The surface covered by the binder lay on a tRNA-specific adenosine deaminase from Bacteroidota. It ran along a helix near the enzyme's N terminus, across a neighboring strand and onto a second helix, mixing hydrophobic side chains with charged and polar ones. The binder was a helical miniprotein of 85 residues.

Target sequence: MNRPGFDDIYMELAQNLAQKSHCVKIKVGAVLTRDTRIISLGYNGPPAGTHNCDEEWPERGCARDRKGGCSLAIHAEENAILYAAKNNSQIEGATLYVTLSPCLACARVIFTTGIKKVIYLKSYAEYKGIESDEGVDFLRQFKVEVVQYQTPANK

Starting binder sequence: NLFRILRKSFRKLVKLYLEEVEDDPEYREELREHEKEFDERMEELEEELGGDGDDPEDEQRAVDGFMDLFQEIIDAFRELDRRRQ

Co-folded model of the target and the binder:
Amino acid sequence: MNRPGFDDIYMELAQNLAQKSHCVKIKVGAVLTRDTRIISLGYNGPPAGTHNCDEEWPERGCARDRKGGCSLAIHAEENAILYAAKNNSQIEGATLYVTLSPCLACARVIFTTGIKKVIYLKSYAEYKGIESDEGVDFLRQFKVEVVQYQTPANK
Amino acid sequence: NLFRILRKSFRKLVKLYLEEVEDDPEYREELREHEKEFDERMEELEEELGGDGDDPEDEQRAVDGFMDLFQEIIDAFRELDRRRQ
């Protein structure tokens, strides 16, 4: 380990932040770093100043779209990226730690902002029971380093 | 409680740094001083916000305050590392 467990610390922090999510479907946390410095934190939830999902839709966790999915919540990685942008942090070259692999829409944002590495804990494809992880595949196709976090063996 | 979660994460970071530098007592003492400063400032932030952390606006302010303080402490640790090299 180069710095003994910066990845471990940042993933643990992302997991702790996920606990603050009001989403009843899945709780996701994110930490954005550059040169080992935290430049932003995030967890999934509705935009600031709107309704929390578990307050308005306790059984579904989010506002409905046409397919009954979430139409309001901002993903953890989007919140982290937006917060960094609002604070004029340099995102180019950053590393993103996220507790669930990014969806395709978030993967496009990740690529466009110049994030160079994504470390994820759990696969979205495995969570949904599908064969391919579209966000991970997109990022790898366009040369963003994507690694699934490995829990230390001697926990 | 959000404050407890954030403080726990920071303490683990300090522990990892301390493990890296077991043979440098001056560096270790400075790390501990920054850890104490972090705890004191987080406690002050918790008191300023009313201490219960249930209000969503208080939670956002706590996260924002944590990010600012955490960045300050990380910068201090990087400066300590720079001085050792």
């Amino acid at each position: 380990m180069n710095r003994p467990g910066f990845d471990d610390i940042y993933m643990e922090l992302a997991q702790n932040l996920a606990q603050k999510s009001h989403c009843v479907k899945i709780k996701v946390g994110a930490v954005l770093t550059r040169d080992t410095r935290i430049i932003s934190l995030g967890y999934n939830g509705p935009p600031a100043g709107t309704h929390n999902c578990d307050e308005e839709w306790p059984e579904r966790g989010c506002a409905r779209d046409r397919k009954g999915g979430c139409s309001l919540a901002i993903h953890a990685e989007e919140n982290a990226i937006l917060y960094a942008a609002k604070n004029n942090s340099q995102i180019e070259g950053a590393t993103l730690y996220v507790t669930l692999s990014p969806c395709l829409a978030c993967a496009r944002v990740i690529f466009t902002t110049g994030i160079k590495k994504v470390i994820y804990l759990k696969s979205y494809a495995e969570y949904k029971g599908i064969e391919s992880d579209e966000g991970v595949d997109f990022l790898r196709q366009f040369k963003v380093e994507v690694v699934q976090y490995q829990t230390p063996a001697n926990k | 409680n959000l404050f407890r979660i954030l403080r726990k994460s920071f303490r683990k970071l300090v522990k990892l740094y301390l493990e890296e530098v077991e043979d440098d007592p001056e560096y270790r003492e400075e790390l501990r001083e920054h850890e104490k400063e972090f705890d004191e400032r987080m406690e002050e932030l918790e008191e300023e916000l009313g201490g219960d952390g249930d209000d969503p606006e208080d939670e956002q302010r706590a996260v924002d305050g944590f990010m600012d303080l955490f960045q300050e402490i990380i910068d201090a640790f990087r400066e300590l590392d720079r001085r050792r090299q």

All structures and binding effects described here were computed, not measured in a laboratory. Each trial mutated the best design so far, called the parent sequence.

In trial 1, variant L16Q+E59L had a predicted affinity similar to that of the parent sequence, which was retained. The mutations made a site on binder helix 1 polar and one on helix 3 hydrophobic. Neither design could be placed reliably on the target, so there were no contacts to interpret.

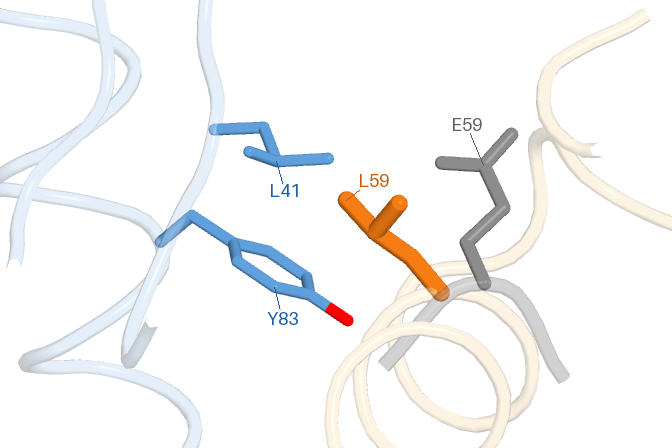
E59L beside target L41 and Y83, with the old binder overlaid on the new pose, the old side chain gray, the new one orange and target residues blue. Here and below, any dashes link polar atoms that lie close in one sampled model; a bond that most other predictions lack is treated as absent in the text.

Trial 2 tested L6K, which honestly looked like a step backward in predicted binding. A charged lysine replaced a hydrophobic leucine on binder helix 1, but with the binding mode still uncertain, the cause remained unclear.

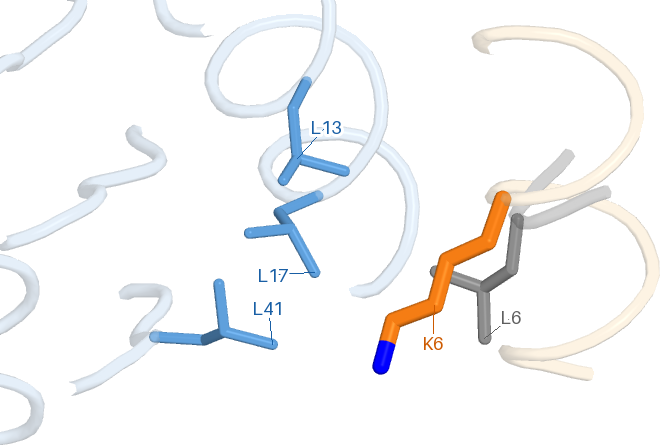
L6K with target L13, L17 and L41.

For S9V+Q71N in trial 3, the upshot was far better predicted binding, and this variant became the parent sequence. A well-defined pose emerged. On binder helix 1, V9 rested against target L13; on helix 3, N71 lay against target R37 and hydrogen-bonded to the backbone of target I38. Valine plausibly suited a leucine neighbor better than serine did, and the shorter amide may have matched the distance to the strand. Neither mutation could be credited alone.

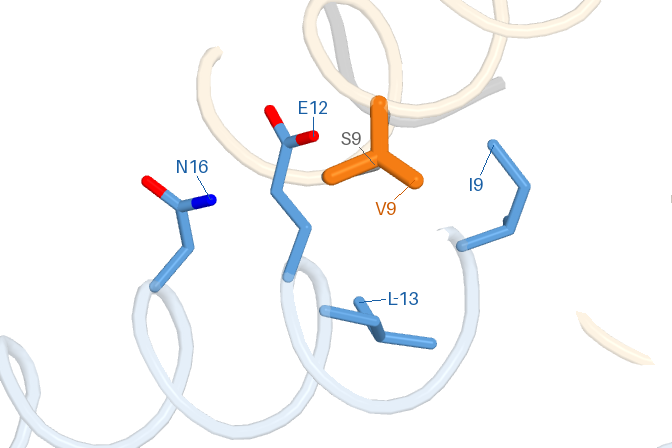
S9V among target I9, E12, L13 and N16.

In trial 4, the expected effect of L13E on affinity was detrimental. Binder L13, on helix 1, had packed against target I9. Glutamate still touched it but brought negative charge close to target E12. That repulsion probably outweighed new packing by binder V9 and F70.

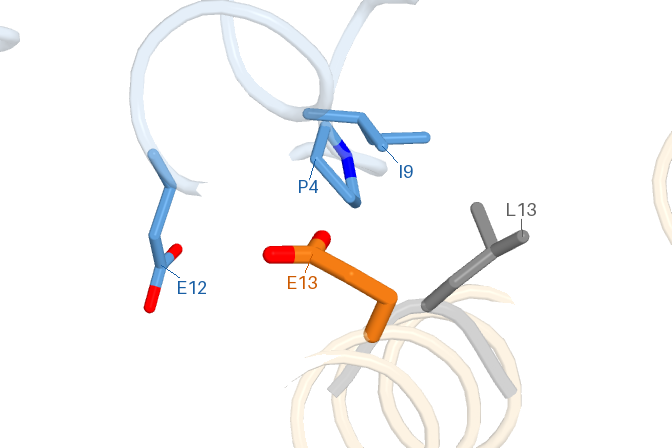
L13E with target P4, I9 and E12.

Variant D75E+D81S, in trial 5, had lower predicted affinity than the parent sequence. On binder helix 3, either acid at position 75 formed a salt bridge with target R37, but serine could not replace the bridge from D81 to target R3. Binder Y17 also left R3. Weaker engagement of this arginine was a plausible cause, though the mutations were not separated.

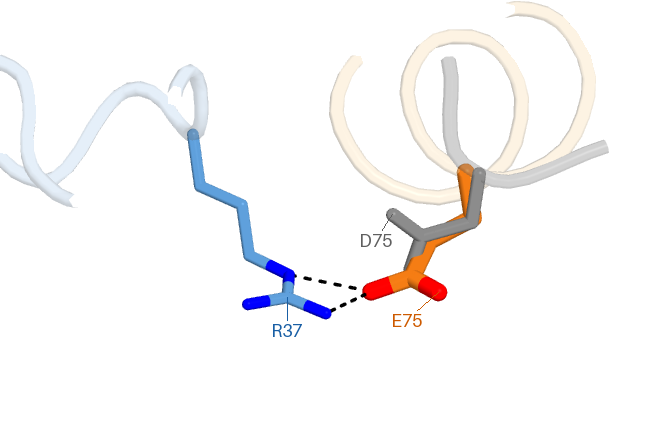
D75E beside target R37.

Trial 6 tested I74L, which looked like an improvement in predicted binding and was carried forward. Isoleucine on binder helix 3 had touched only target F6, whereas leucine also reached target T36 and R37. Binder L16 meanwhile traded target P4 for R3 and F6. The two isomers are equal in size, so moving the branch away from the backbone probably improved the fit; leucine also favors helices more.

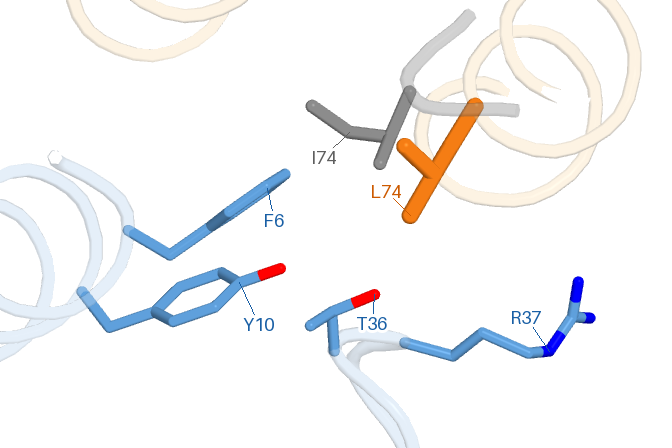
I74L among target F6, Y10, T36 and R37.

With Y17H+E20N in trial 7, the story was weaker modelled binding. Both original residues, on binder helix 1, had leaned on target R3, with E20 forming a salt bridge. Histidine met target P4 instead, and neutral asparagine only grazed it. Losing the hold on R3 likely hurt, as did the departure of binder L13 and L16 from target F6.

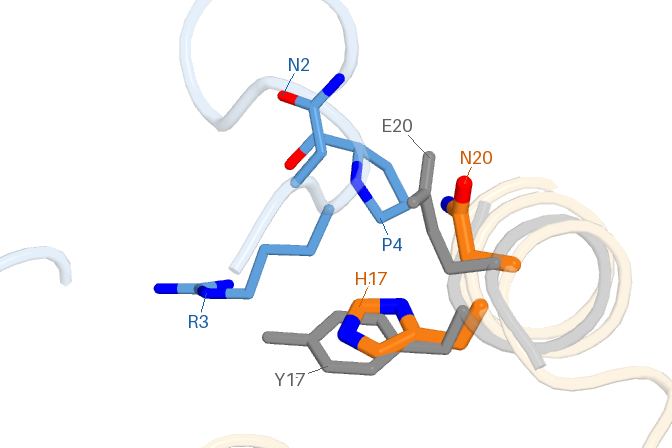
Y17H+E20N near target N2, R3 and P4, with the old binder overlaid on the new pose.

In trial 8, the computed effect of F66H+D75E on affinity was severely detrimental. On binder helix 3, F66 had packed against target I38 and D75 had paired with target R37. Neither replacement held a lasting contact, and binder L13 and L16 lost target F6. The more polar histidine may have suited this hydrophobic spot poorly, but its share of the damage was unknown.

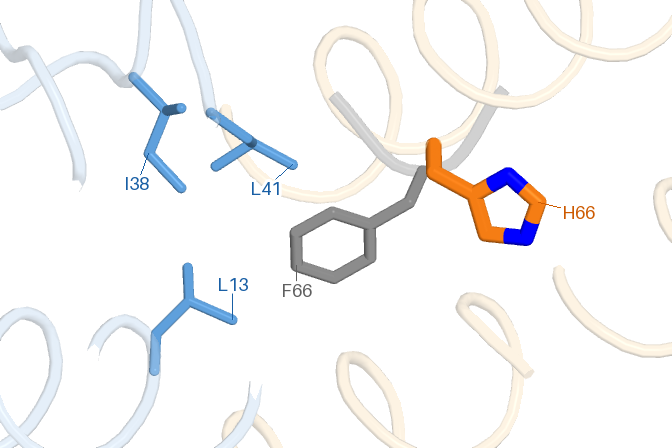
F66H with target L13, I38 and L41.

Variant V9E+Y17L, in trial 9, fell below the parent sequence in predicted affinity. On binder helix 1, E9 kept valine's contact with target L13 and hydrogen-bonded to target N16, yet sat near the like charge of target E12. Binder L17 lost tyrosine's contact with target R3. Repulsion, lost packing or both could have been responsible.

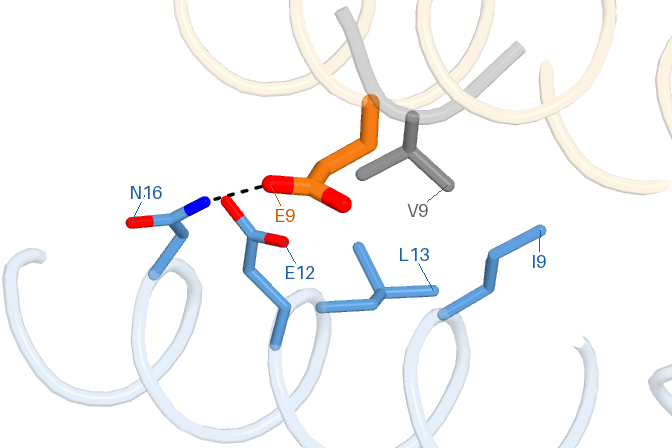
V9E among target I9, E12, L13 and N16.

Trial 10 tested F66V alone, and frankly it looked like a setback for predicted binding. Valine on binder helix 3 no longer reached target I38, and binder L13 and L16 again lost target F6, despite some new packing elsewhere. Taken with the histidine variant, this suggested that position 66 needed both bulk and hydrophobicity.

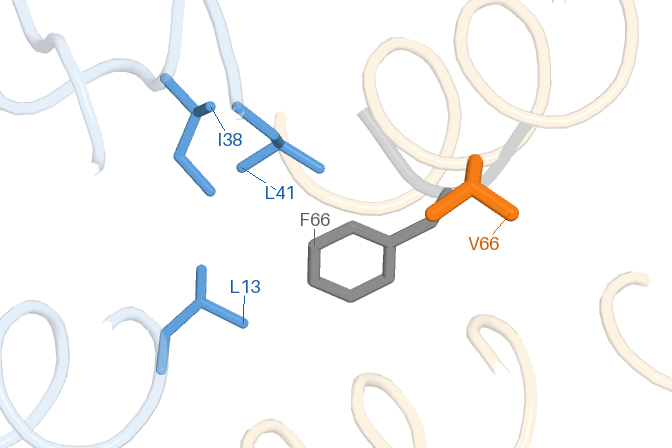
F66V with target L13, I38 and L41.

For L16M+L49V in trial 11, the upshot was better predicted binding, and both mutations entered the parent sequence. M16 on binder helix 1 touched target R3, G5, F6 and I9, just as leucine had, while position 49 on helix 2 had no stable target contact before or after. Binder V63 gained packing against target Y83. Flexible methionine may have settled more comfortably, but the contacts did not clearly explain the gain.

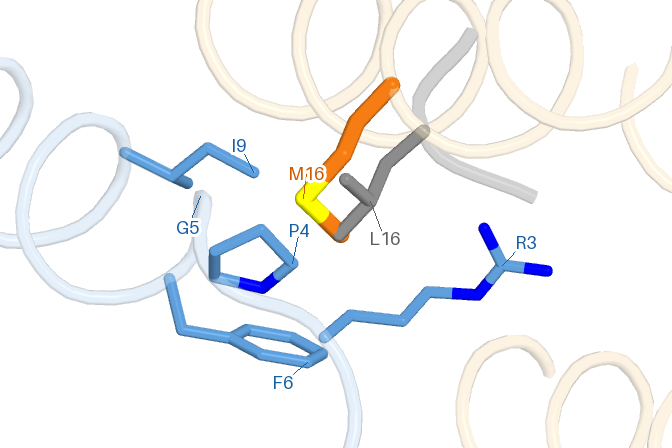
L16M among target R3, P4, G5, F6 and I9.

In trial 12, the expected effect of K12R+Q60R on affinity was beneficial, and both were kept. R12 on binder helix 1 preserved the salt bridge to target E12 and added packing against target I9. R60 on helix 3 stayed against target Y83 and added a backbone hydrogen bond to it. Binder D64 gained a hydrogen bond to target N87, while binder E59 lost its bridge to target K20. Arginine's reach may have helped at either site.

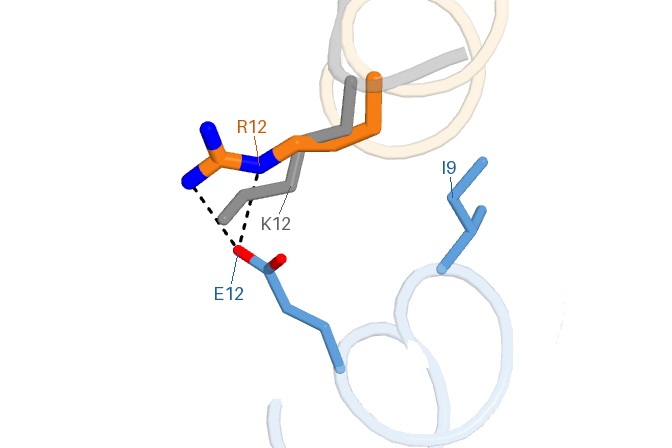
K12R beside target I9 and E12.

Variant K8R+D64L, in trial 13, had lower computed affinity than the parent sequence. Position 8 on binder helix 1 exchanged a salt bridge with target E12 for a hydrogen bond to target N16. On helix 3, leucine touched target Y83 but could not reproduce aspartate's hydrogen bonds to target Y83 and N87. The new contacts apparently did not repay the polar pairings surrendered.

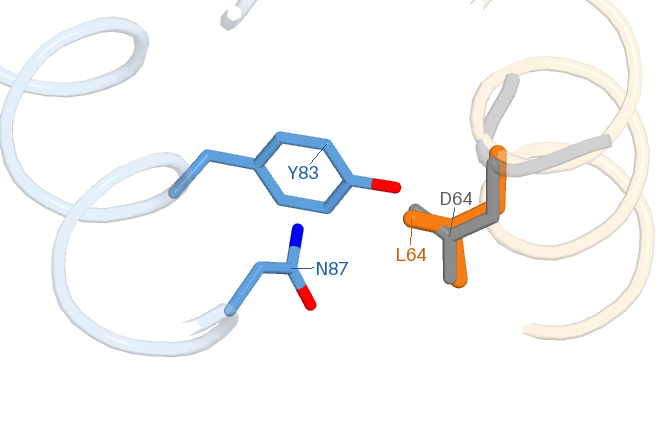
D64L beside target Y83 and N87.

Trial 14 tested L13M+M67I, which looked like a wash in predicted binding, so the parent sequence stood. M13 on binder helix 1 kept target F6 but lost I9. I67 on helix 3 kept target I38 and S40 but lost I39 and Y83. New contacts, including binder Y17 against target F6, may have compensated.

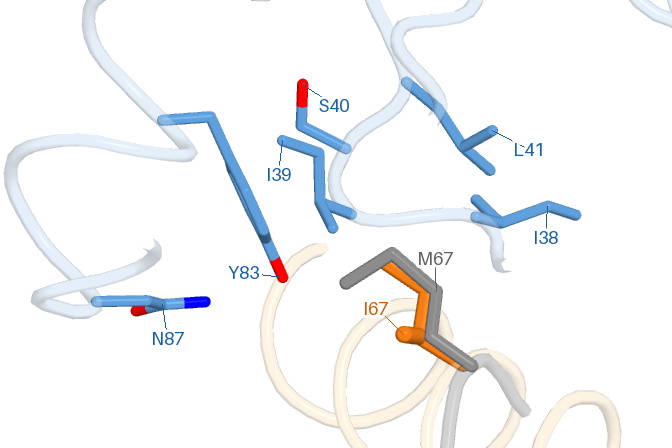
M67I among target I38, I39, S40, L41, Y83 and N87.

With L2K+M16W in trial 15, the story was much weaker predicted binding. On binder helix 1, L2 had packed against target K20, which the like-charged lysine scarcely brushed. Tryptophan touched target R3 and G5 but lost methionine's contacts with target F6 and I9, perhaps because its rigid ring was too large. Binder I5 and R12 also lost packing, and either mutation could have unsettled the helix.

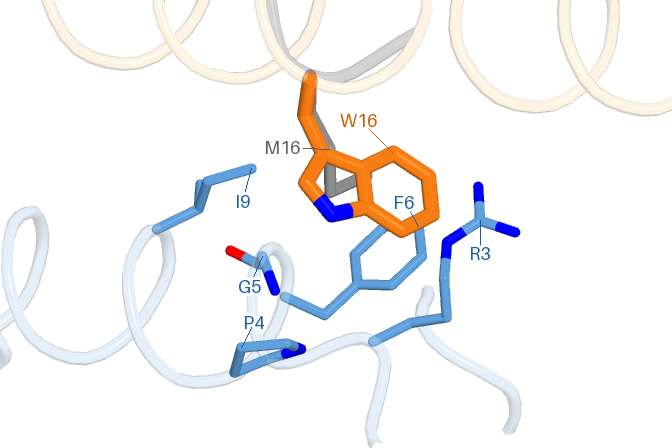
M16W among target R3, P4, G5, F6 and I9.

In trial 16, the modelled effect of M67V+L74M on affinity was strongly detrimental. On binder helix 3, M67 had spanned target I38, I39, S40 and Y83, whereas valine reached only I38. M74 kept target F6 and T36 but lost R37, and binder R60 let go of target Y83. Thinner coverage of the strand was a likely cause, with neither mutation isolated.

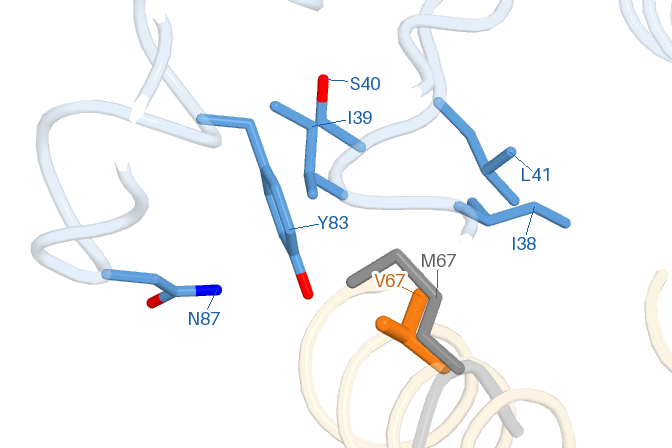
M67V among target I38, I39, S40, L41, Y83 and N87.

The best design overall was the parent sequence established in trial 12, carrying S9V+K12R+L16M+L49V+Q60R+Q71N+I74L. It had a confidently modelled interface and far better predicted binding than the start.

Final binder sequence: NLFRILRKVFRRLVKMYLEEVEDDPEYREELREHEKEFDERMEELEEEVGGDGDDPEDERRAVDGFMDLFNEILDAFRELDRRRQ

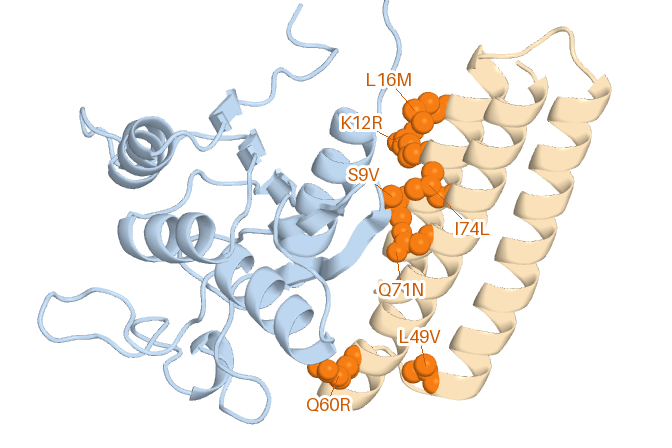
The whole final complex, with the target pale blue, the binder pale orange and side chains that differ from the start as orange spheres.

The predictions favored a binder that laid helices 1 and 3 across this surface. On helix 1, they favored moderately sized hydrophobic residues: V9 against target L13, and L13 and M16 against target F6 and I9. Complementary charges bordered this patch, with binder K8 and R12 pairing with target E12, while binder L2 and E20 rested on target K20 and R3, respectively.

On helix 3, they favored a large hydrophobic F66 against target I38, a residue such as methionine at 67 along the strand, and leucine at 74 between target F6 and R37. The preferred design also had polar partners in place: binder N71 for the backbone of target I38, D75 for target R37, R60 for target Y83, and D64 for target Y83 and N87.

Although much of the evidence came from paired mutations, the predictions argued against acids at binder positions 9 and 13 near target E12, tryptophan at 16, valine at 66 or 67, and changes that gave up salt bridges or hydrogen bonds around the hydrophobic patch.